Side-chain swaps in a minibinder designed against Imm1

The target is the immunity protein Imm1 from Actinoplanes, possibly a single domain of it.

Target sequence: MGFSGTIVVARFEQPMAGLSEILDEQVFDNGWRCLWLDSDSPPKPQELVAATHAPALCAYVFDSDLADVEAGSPGGRSWHTYLHPQTAEELGAPALQQPLEEVVARIVDWAGEAGHVVDATVVAQALTAENVFVEETLLNLMKVLGISSD

Starting binder sequence: NDDDTLADRIERTAEANKRRVLRRRSFRAIRKLRVMKEDFDEETKEDIEELIEVYEELLEDGMKNEELYEEAAEEFGKYYKEWRRIQRQ

Folding the sequences together gives this model.
């Protein structure tokens, strides 16, 4: 129970062709957009990067319980993690092989390519935070990464 | 089907461990409803409390009433949609 669907976060002036039905759109002051889609098949981040020529991330959210987040960039920086990783394990999501420290380092580099200077300790805290709704965990991560101004 | 999405994997786990997964989802639904209700008016809070009681009944009966579970999940979806609308204001 909750939201199940795709959240796309990228710098684009309008939704790219081929995206599923847009349920909601958040537009931020710095050119980032967050689109909520009715789809269980998120686009690969590289498709968003190709369309926007900028770093991008995609998340699949399951019942507001967990999010499977992938990101990419024109510079070839990529990362992949679960938000609420203990819940992901409980529900049978496949294990991800990268230790937290590696994911954090990749996220810091990715955010730097996007023009945002971020603190690795704050990023680690955002990745391991747990909320009743994983959407809140994702929104806080976006704030930590400089994507959202609030 | 050879579709290997995260959603497909979670649903296969749910099918294999049906009542255990439904019970965990129902506990989480109660927690979500308790958070959401605080942003609604008093009349709607009372309706959300009734939905919490439905989930508690489902849990006490061992998740056996699938029709009631589906009805509760649909009603939850209506409150979640409205709650998201309120958060955006």
């Amino acid at each position: 129970m909750g939201f199940s669907g795709t959240i796309v976060v990228a710098r684009f002036e309008q939704p790219m062709a081929g995206l599923s039905e847009i349920l909601d759109e958040q537009v931020f002051d710095n050119g980032w957009r967050c689109l909520w889609l009715d789809s269980d098949s998120p686009p690969k981040p590289q498709e968003l990067v190709a369309a926007t020529h900028a770093p991008a991330l995609c998340a699949y959210v399951f019942d507001s319980d967990l999010a499977d987040v992938e990101a990419g960039s024109p510079g070839g920086r990529s990362w992949h993690t679960y938000l609420h990783p203990q819940t992901a394990e409980e529900l049978g999501a496949p294990a991800l092989q990268q230790p937290l420290e590696e994911v954090v380092a990749r996220i810091v580099d990715w955010a730097g390519e996007a023009g945002h200077v971020v603190d690795a300790t704050v990023v680690a805290q955002a990745l391991t935070a747990e909320n009743v709704f994983v959407e809140e965990t994702l929104l806080n991560l976006m704030k930590v990464l400089g994507i959202s101004s609030d | 089907n050879d579709d290997d999405t995260l959603a497909d994997r979670i649903e296969r786990t749910a099918e294999a461990n049906k009542r255990r997964v439904l019970r965990r989802r129902s506990f989480r639904a109660i927690r979500k409803l308790r958070v959401m209700k605080e942003d609604f008016d008093e009349e709607t809070k009372e309706d959300i409390e009734e939905l919490i009681e439905v989930y508690e009944e489902l849990l006490e009966d061992g998740m056996k009433n699938e029709e009631l579970y589906e009805e509760a999940a649909e009603e939850f979806g209506k409150y979640y949609k409205e709650w998201r609308r309120i958060q955006r204001q």

All structures here are models, and every verdict on whether a swap helps, harms or leaves binding alone comes from computation, not measurement.

The first round makes the swap K32F, which ranks far lower than the starting design, the initial baseline. Lys32, in binder helix 2, hydrogen-bonds to the backbone of target Met1 and Asp63, forms a salt bridge with Asp65, and lies against Val132 and Phe133. With phenylalanine, no reliable complex is predicted. A ring could supply hydrophobic contact but neither charge nor hydrogen-bond donors, so the lysine's polar tip probably matters.

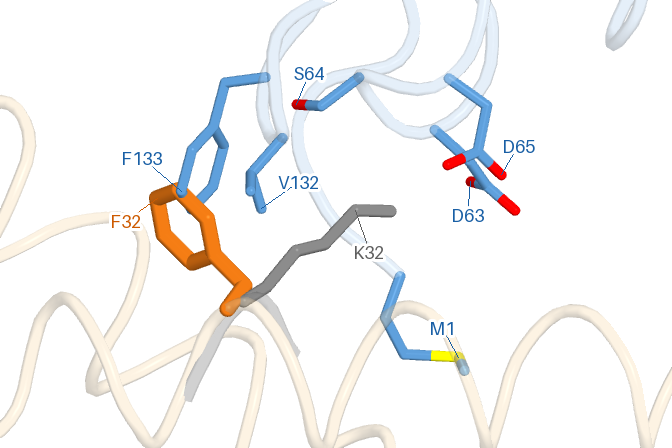
K32F overlaid on the earlier pose near target Met1, Asp63 and Asp65, with the old side chain gray, the new one orange and target residues blue. Only one of the repeated predictions is pictured each time, with dashes for its possible hydrogen bonds; the description keeps to bonds found in a majority of the models.

I10M, in binder helix 1, leaves the ranking essentially unchanged and is not kept. Ile10 rests against target Phe62 and Leu91, whereas the more flexible methionine finds no lasting partner. This hydrophobic contact appears to be dispensable.

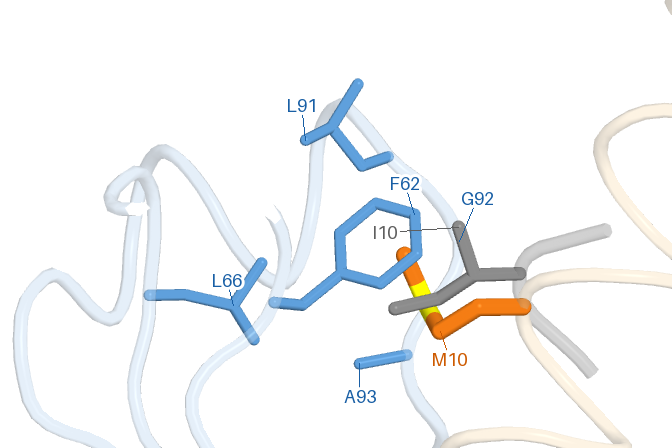
I10M beside target Phe62, Leu66 and Leu91.

With R84L, the modelled interaction gets weaker. Arg84, in binder helix 4, lies against target Trp36, and the shorter leucine loses that contact. Elsewhere, binder Arg20 gains a hydrogen bond to the target Glu90 backbone, and binder Arg28 leaves Glu90 for target Asp65 and the Val132 backbone. These gains do not compensate, perhaps because arginine's reach and flat, charged end suit a tryptophan ring.

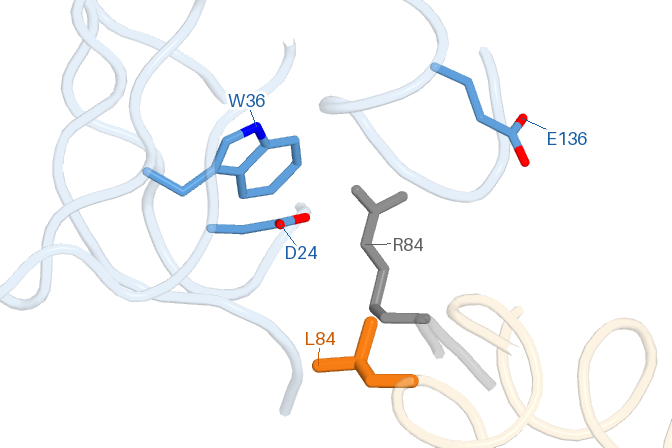
R84L near target Asp24, Trp36 and Glu136.

R25Y underperforms by a wide margin in silico. Arg25, in binder helix 2, contacts target Phe62 and pairs with Asp63, while the tyrosine variant cannot be placed on the target with confidence. The likely cause is the loss of a positive charge facing an acidic loop, although the rigid ring may also fit poorly.

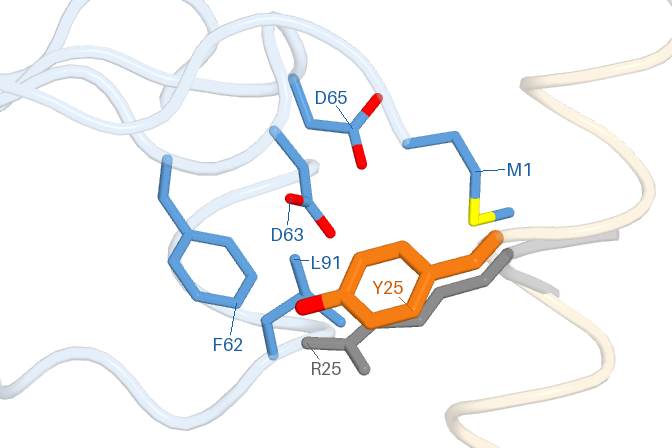
R25Y overlaid on the earlier pose, near target Phe62, Asp63 and Asp65.

The next round, R31L, is computed to be neutral. Arg31, in binder helix 2, only grazes target Val132, and leucine settles against it more fully. Binder Arg28 again trades target Glu90 for Asp65 and the Val132 backbone. The added hydrophobic contact brings no net gain, and the baseline stands.

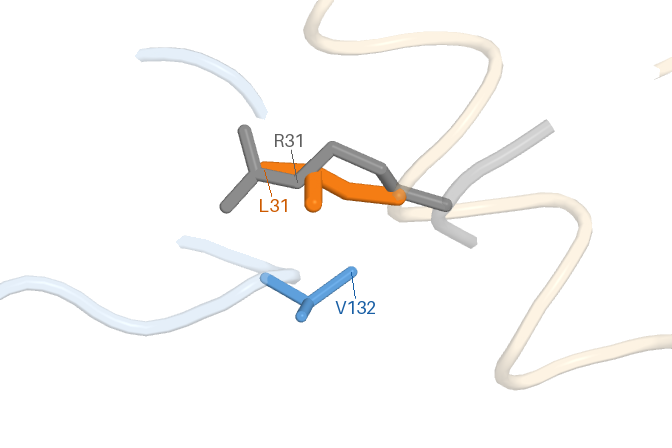
R31L next to target Val132.

R88K ranks level with the baseline and is set aside. Near the end of binder helix 4, Arg88 both lies against target Asp24 and forms a salt bridge with it. Lysine retains only the bridge, suggesting that either positive side chain serves here.

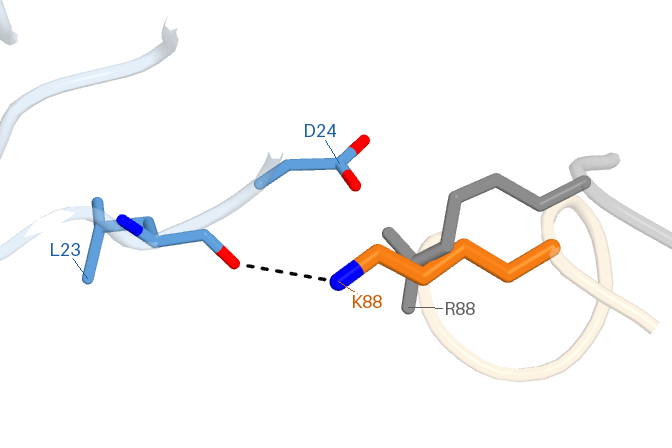
R88K near target Leu23 and Asp24.

S26A also makes no appreciable difference in silico. Ser26, in binder helix 2, just brushes target Met1, and alanine has no persistent contact. The serine hydroxyl seems to contribute little.

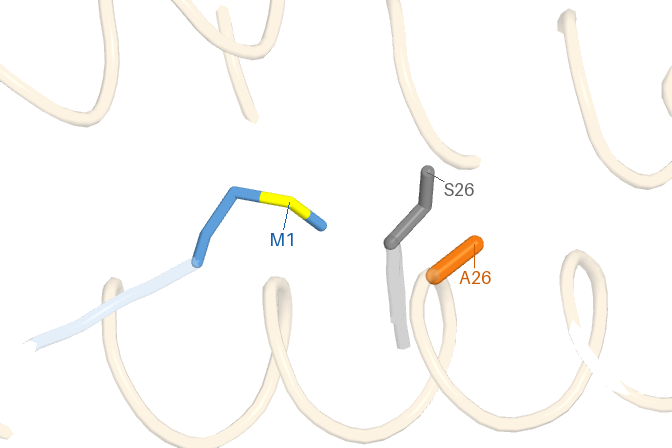
S26A near target Met1.

After I10Q, the modelled interaction is about as strong as before. Polar glutamine gives up the isoleucine's contacts with target Phe62 and Leu91, and binder Arg25 also loses touch with Phe62. Binder position 10 apparently need not be hydrophobic.

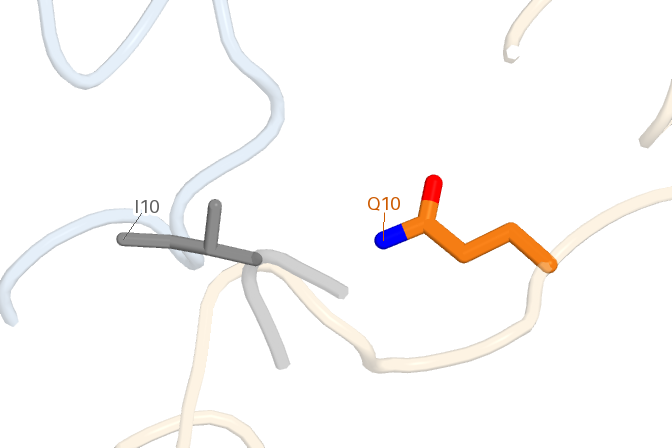
I10Q, with the old binder overlaid on the new pose and no target residue close enough to draw.

I10V likewise holds its rank. Valine keeps the branched shape of isoleucine but is one carbon shorter, and it no longer reaches target Phe62 or Leu91 consistently. Again the loss carries no evident cost.

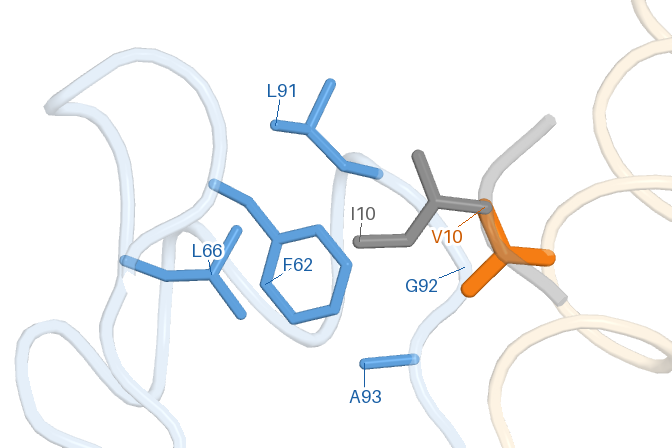
I10V beside target Phe62, Leu66 and Leu91.

I10F performs on a par with the baseline, so Ile10 stays. Despite its size, the ring makes no stable contact with the target. Binder Arg25 loses target Phe62, and binder Arg28 switches its salt bridge from target Glu90 to Asp65. Across aliphatic, polar and aromatic replacements, this position looks tolerant but offers no gain.

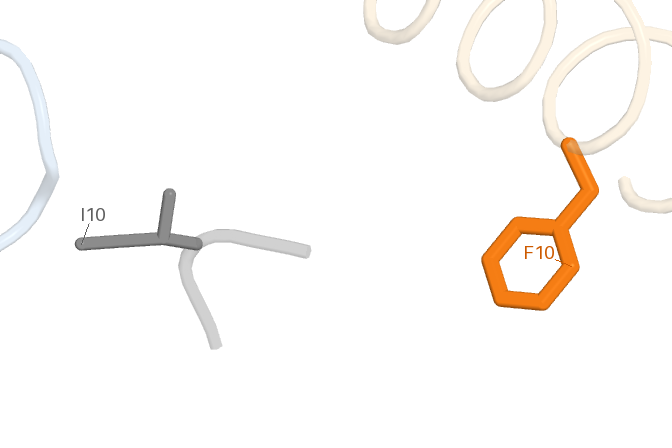
I10F, with the old binder overlaid on the new pose and no target residue within drawing range.

G77D outperforms the baseline in silico and is carried forward. Gly77, in binder helix 4, has no regular target partner, whereas aspartate accepts a hydrogen bond from the backbone of target Gly2. This may help secure the target's N-terminus, and replacing a flexible glycine may also steady the helix.

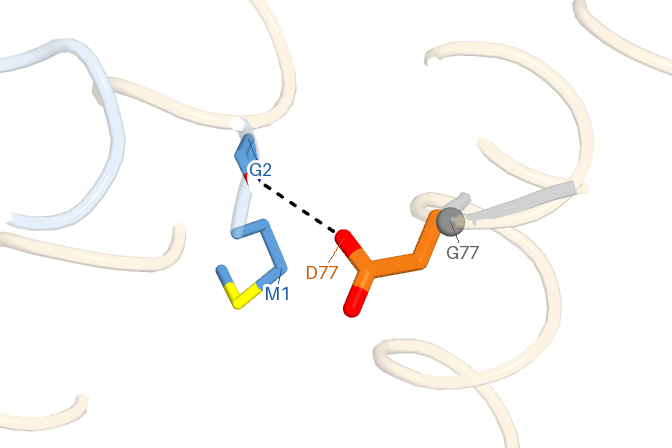
G77D beside target Met1 and Gly2.

On this new baseline, R28Y is computed to be strongly unfavorable. Arg28, in binder helix 2, now lies against target Asp65, and in other models it pairs with that residue or with Glu90. Tyrosine yields no dependable binding pose. A neutral ring presumably cannot replace a flexible positive side chain between these acids.

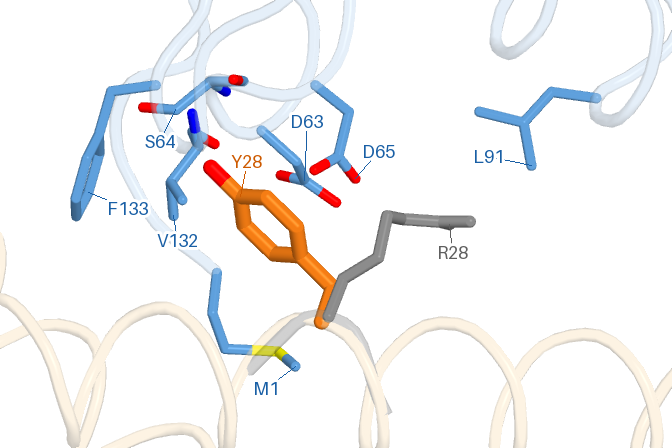
R28Y overlaid on the earlier pose, near target Asp63, Asp65 and Val132.

R28W ranks far lower too. Tryptophan replaces the arginine that meets target Asp65, and again the model finds no convincing complex. Both aromatic swaps remove charge and add rigid bulk, so they cannot show which matters more.

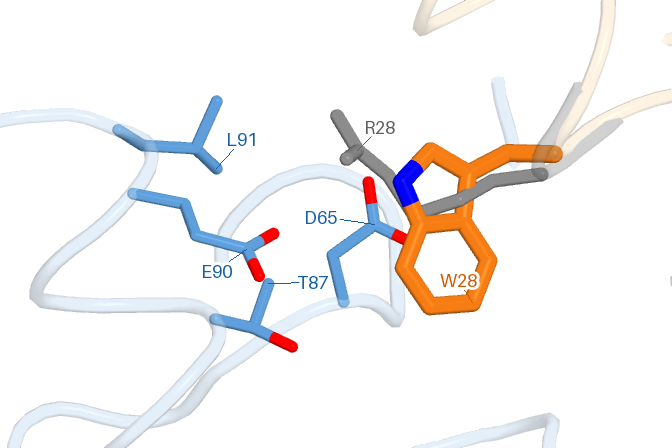
R28W overlaid on the earlier pose, near target Asp65, Thr87, Glu90 and Leu91.

With R19E, the modelled interaction gets much stronger, and the variant becomes the baseline. Neither residue at this position in binder helix 2 makes sustained contact with the target. The only new contact is between binder Thr13 and target Leu91, which hardly explains so large a gain. One possibility is that reversing a charge in this arginine-rich stretch eases repulsion within the binder and helps position its helices.

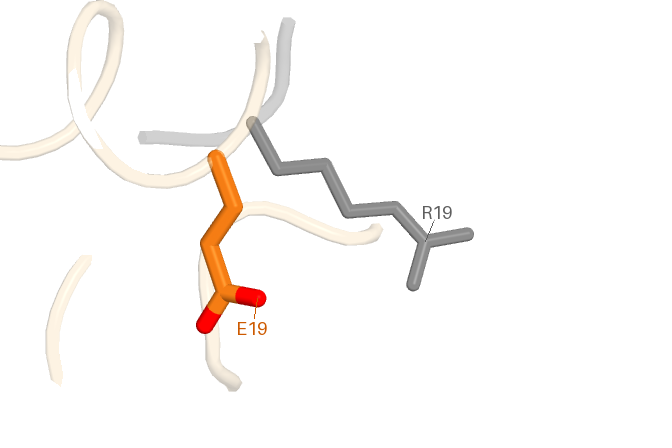
R19E, with no target residue near enough to be drawn.

E11W ranks higher and joins G77D and R19E in the baseline. Glu11, in binder helix 1, makes only glancing contact with target Phe62, and tryptophan makes none that persists. The contacts do not account for the improvement.

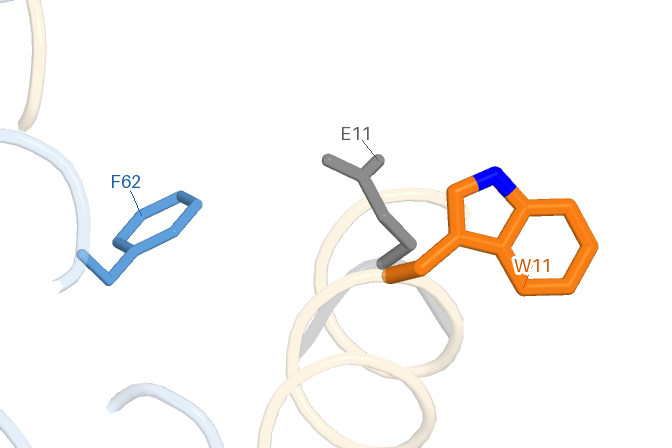
E11W near target Phe62.

K32R is computed to be markedly unfavorable. Arginine keeps the lysine's partners, target Met1, Asp63, Asp65, Val132 and Phe133, and adds hydrogen bonds to the backbone of Ser64 and Val132. However, binder Ala7 loses target Asp40, binder Val21 loses target Leu91, and binder Arg28 loses its bridge to target Glu90. Together with K32F, this suggests a site sized for lysine, where a larger end group disturbs the wider fit even if the charge is preserved.

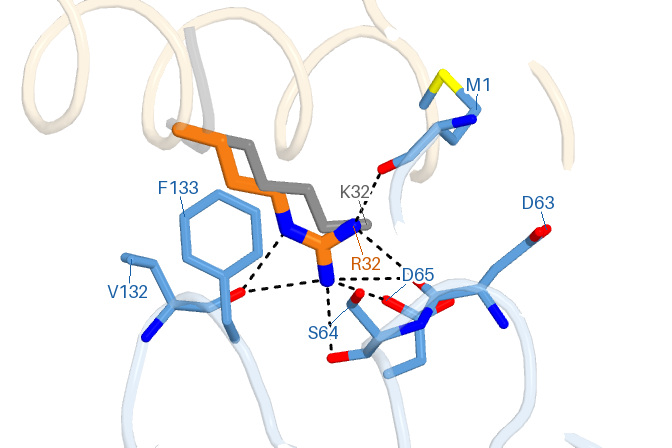
K32R among target Met1, Asp63, Ser64, Asp65, Val132 and Phe133.

F76L underperforms in silico. Both phenylalanine and leucine at this position in binder helix 4 touch target Met1, but the smaller leucine may enclose it less well. Binder Ala7 also loses target Asp40, and binder Arg28 exchanges its bridge to target Glu90 for a hydrogen bond to the Asp65 backbone.

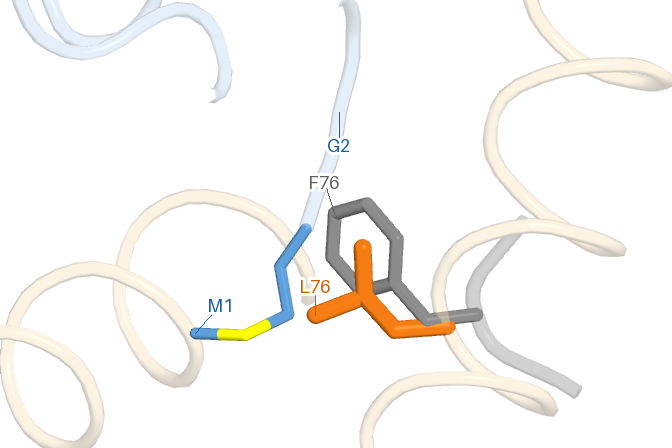
F76L beside target Met1 and Gly2.

With L6Y, the modelled interaction gets much weaker. Leu6, in binder helix 1, nestles against target Tyr60, Asp68 and Ala93, of which tyrosine keeps only Asp68 while reaching His80. Binder Thr13 loses its contact and backbone hydrogen bond with target Leu91, touching Gly92 instead, and binder Val21 loses Leu91 too. The ring seems too large for the site and probably displaces the helix.

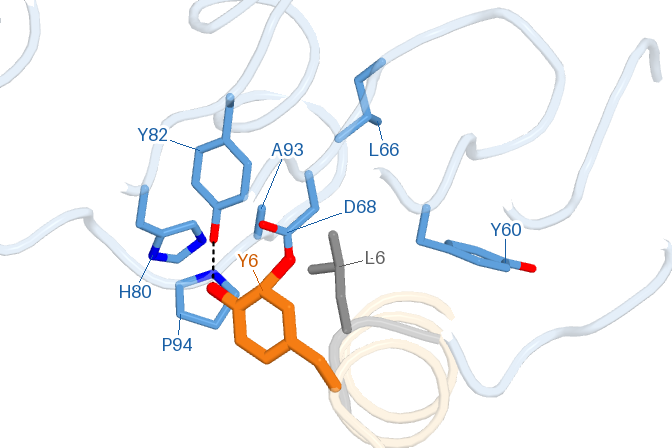
L6Y among target Tyr60, Asp68, His80 and Ala93.

The best design overall carries E11W, R19E and G77D. It ranks far higher than the starting design, and its interface is predicted with confidence. None of these residues holds a steady target contact in the final model, not even Asp77, so their benefit may be largely indirect.

Final binder sequence: NDDDTLADRIWRTAEANKERVLRRRSFRAIRKLRVMKEDFDEETKEDIEELIEVYEELLEDGMKNEELYEEAAEEFDKYYKEWRRIQRQ

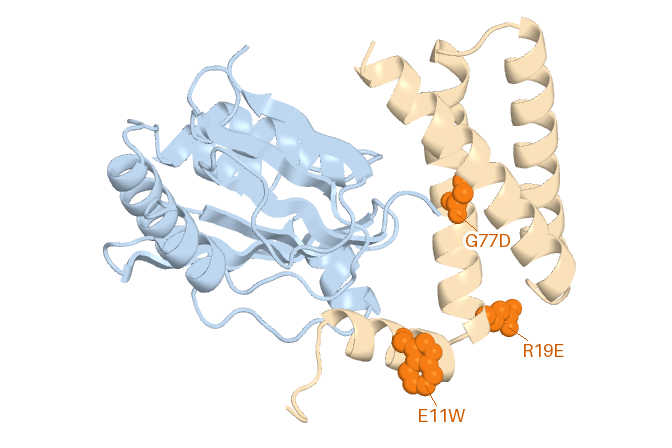
The final complex, with the target pale blue, the binder pale orange and side chains that differ from the start as orange spheres.

For this target, the predictions favor a binder that presents positive side chains from helix 2 to target Asp63, Asp65 and Glu90. That means arginine at binder positions 25 and 28, and specifically lysine at 32. They also favor a compact leucine at binder position 6 against target Tyr60 and Ala93, phenylalanine at 76 against target Met1, and arginine at 84 against target Trp36. Arginine or lysine serves at binder position 88, facing target Asp24. Binder Val35, Met36, Tyr80 and Trp83 surround target Phe133 in the model, but their importance is untested.

Binder positions 10, 26 and 31 tolerate the replacements tried, while the computed gains come from tryptophan at 11, glutamate at 19 and aspartate at 77. The predictions disfavor aromatic rings at binder positions 6, 25, 28 and 32, arginine at 32, and leucine at 76 or 84. Extra contacts at one residue are no guarantee of a better rank, especially when contacts elsewhere are lost.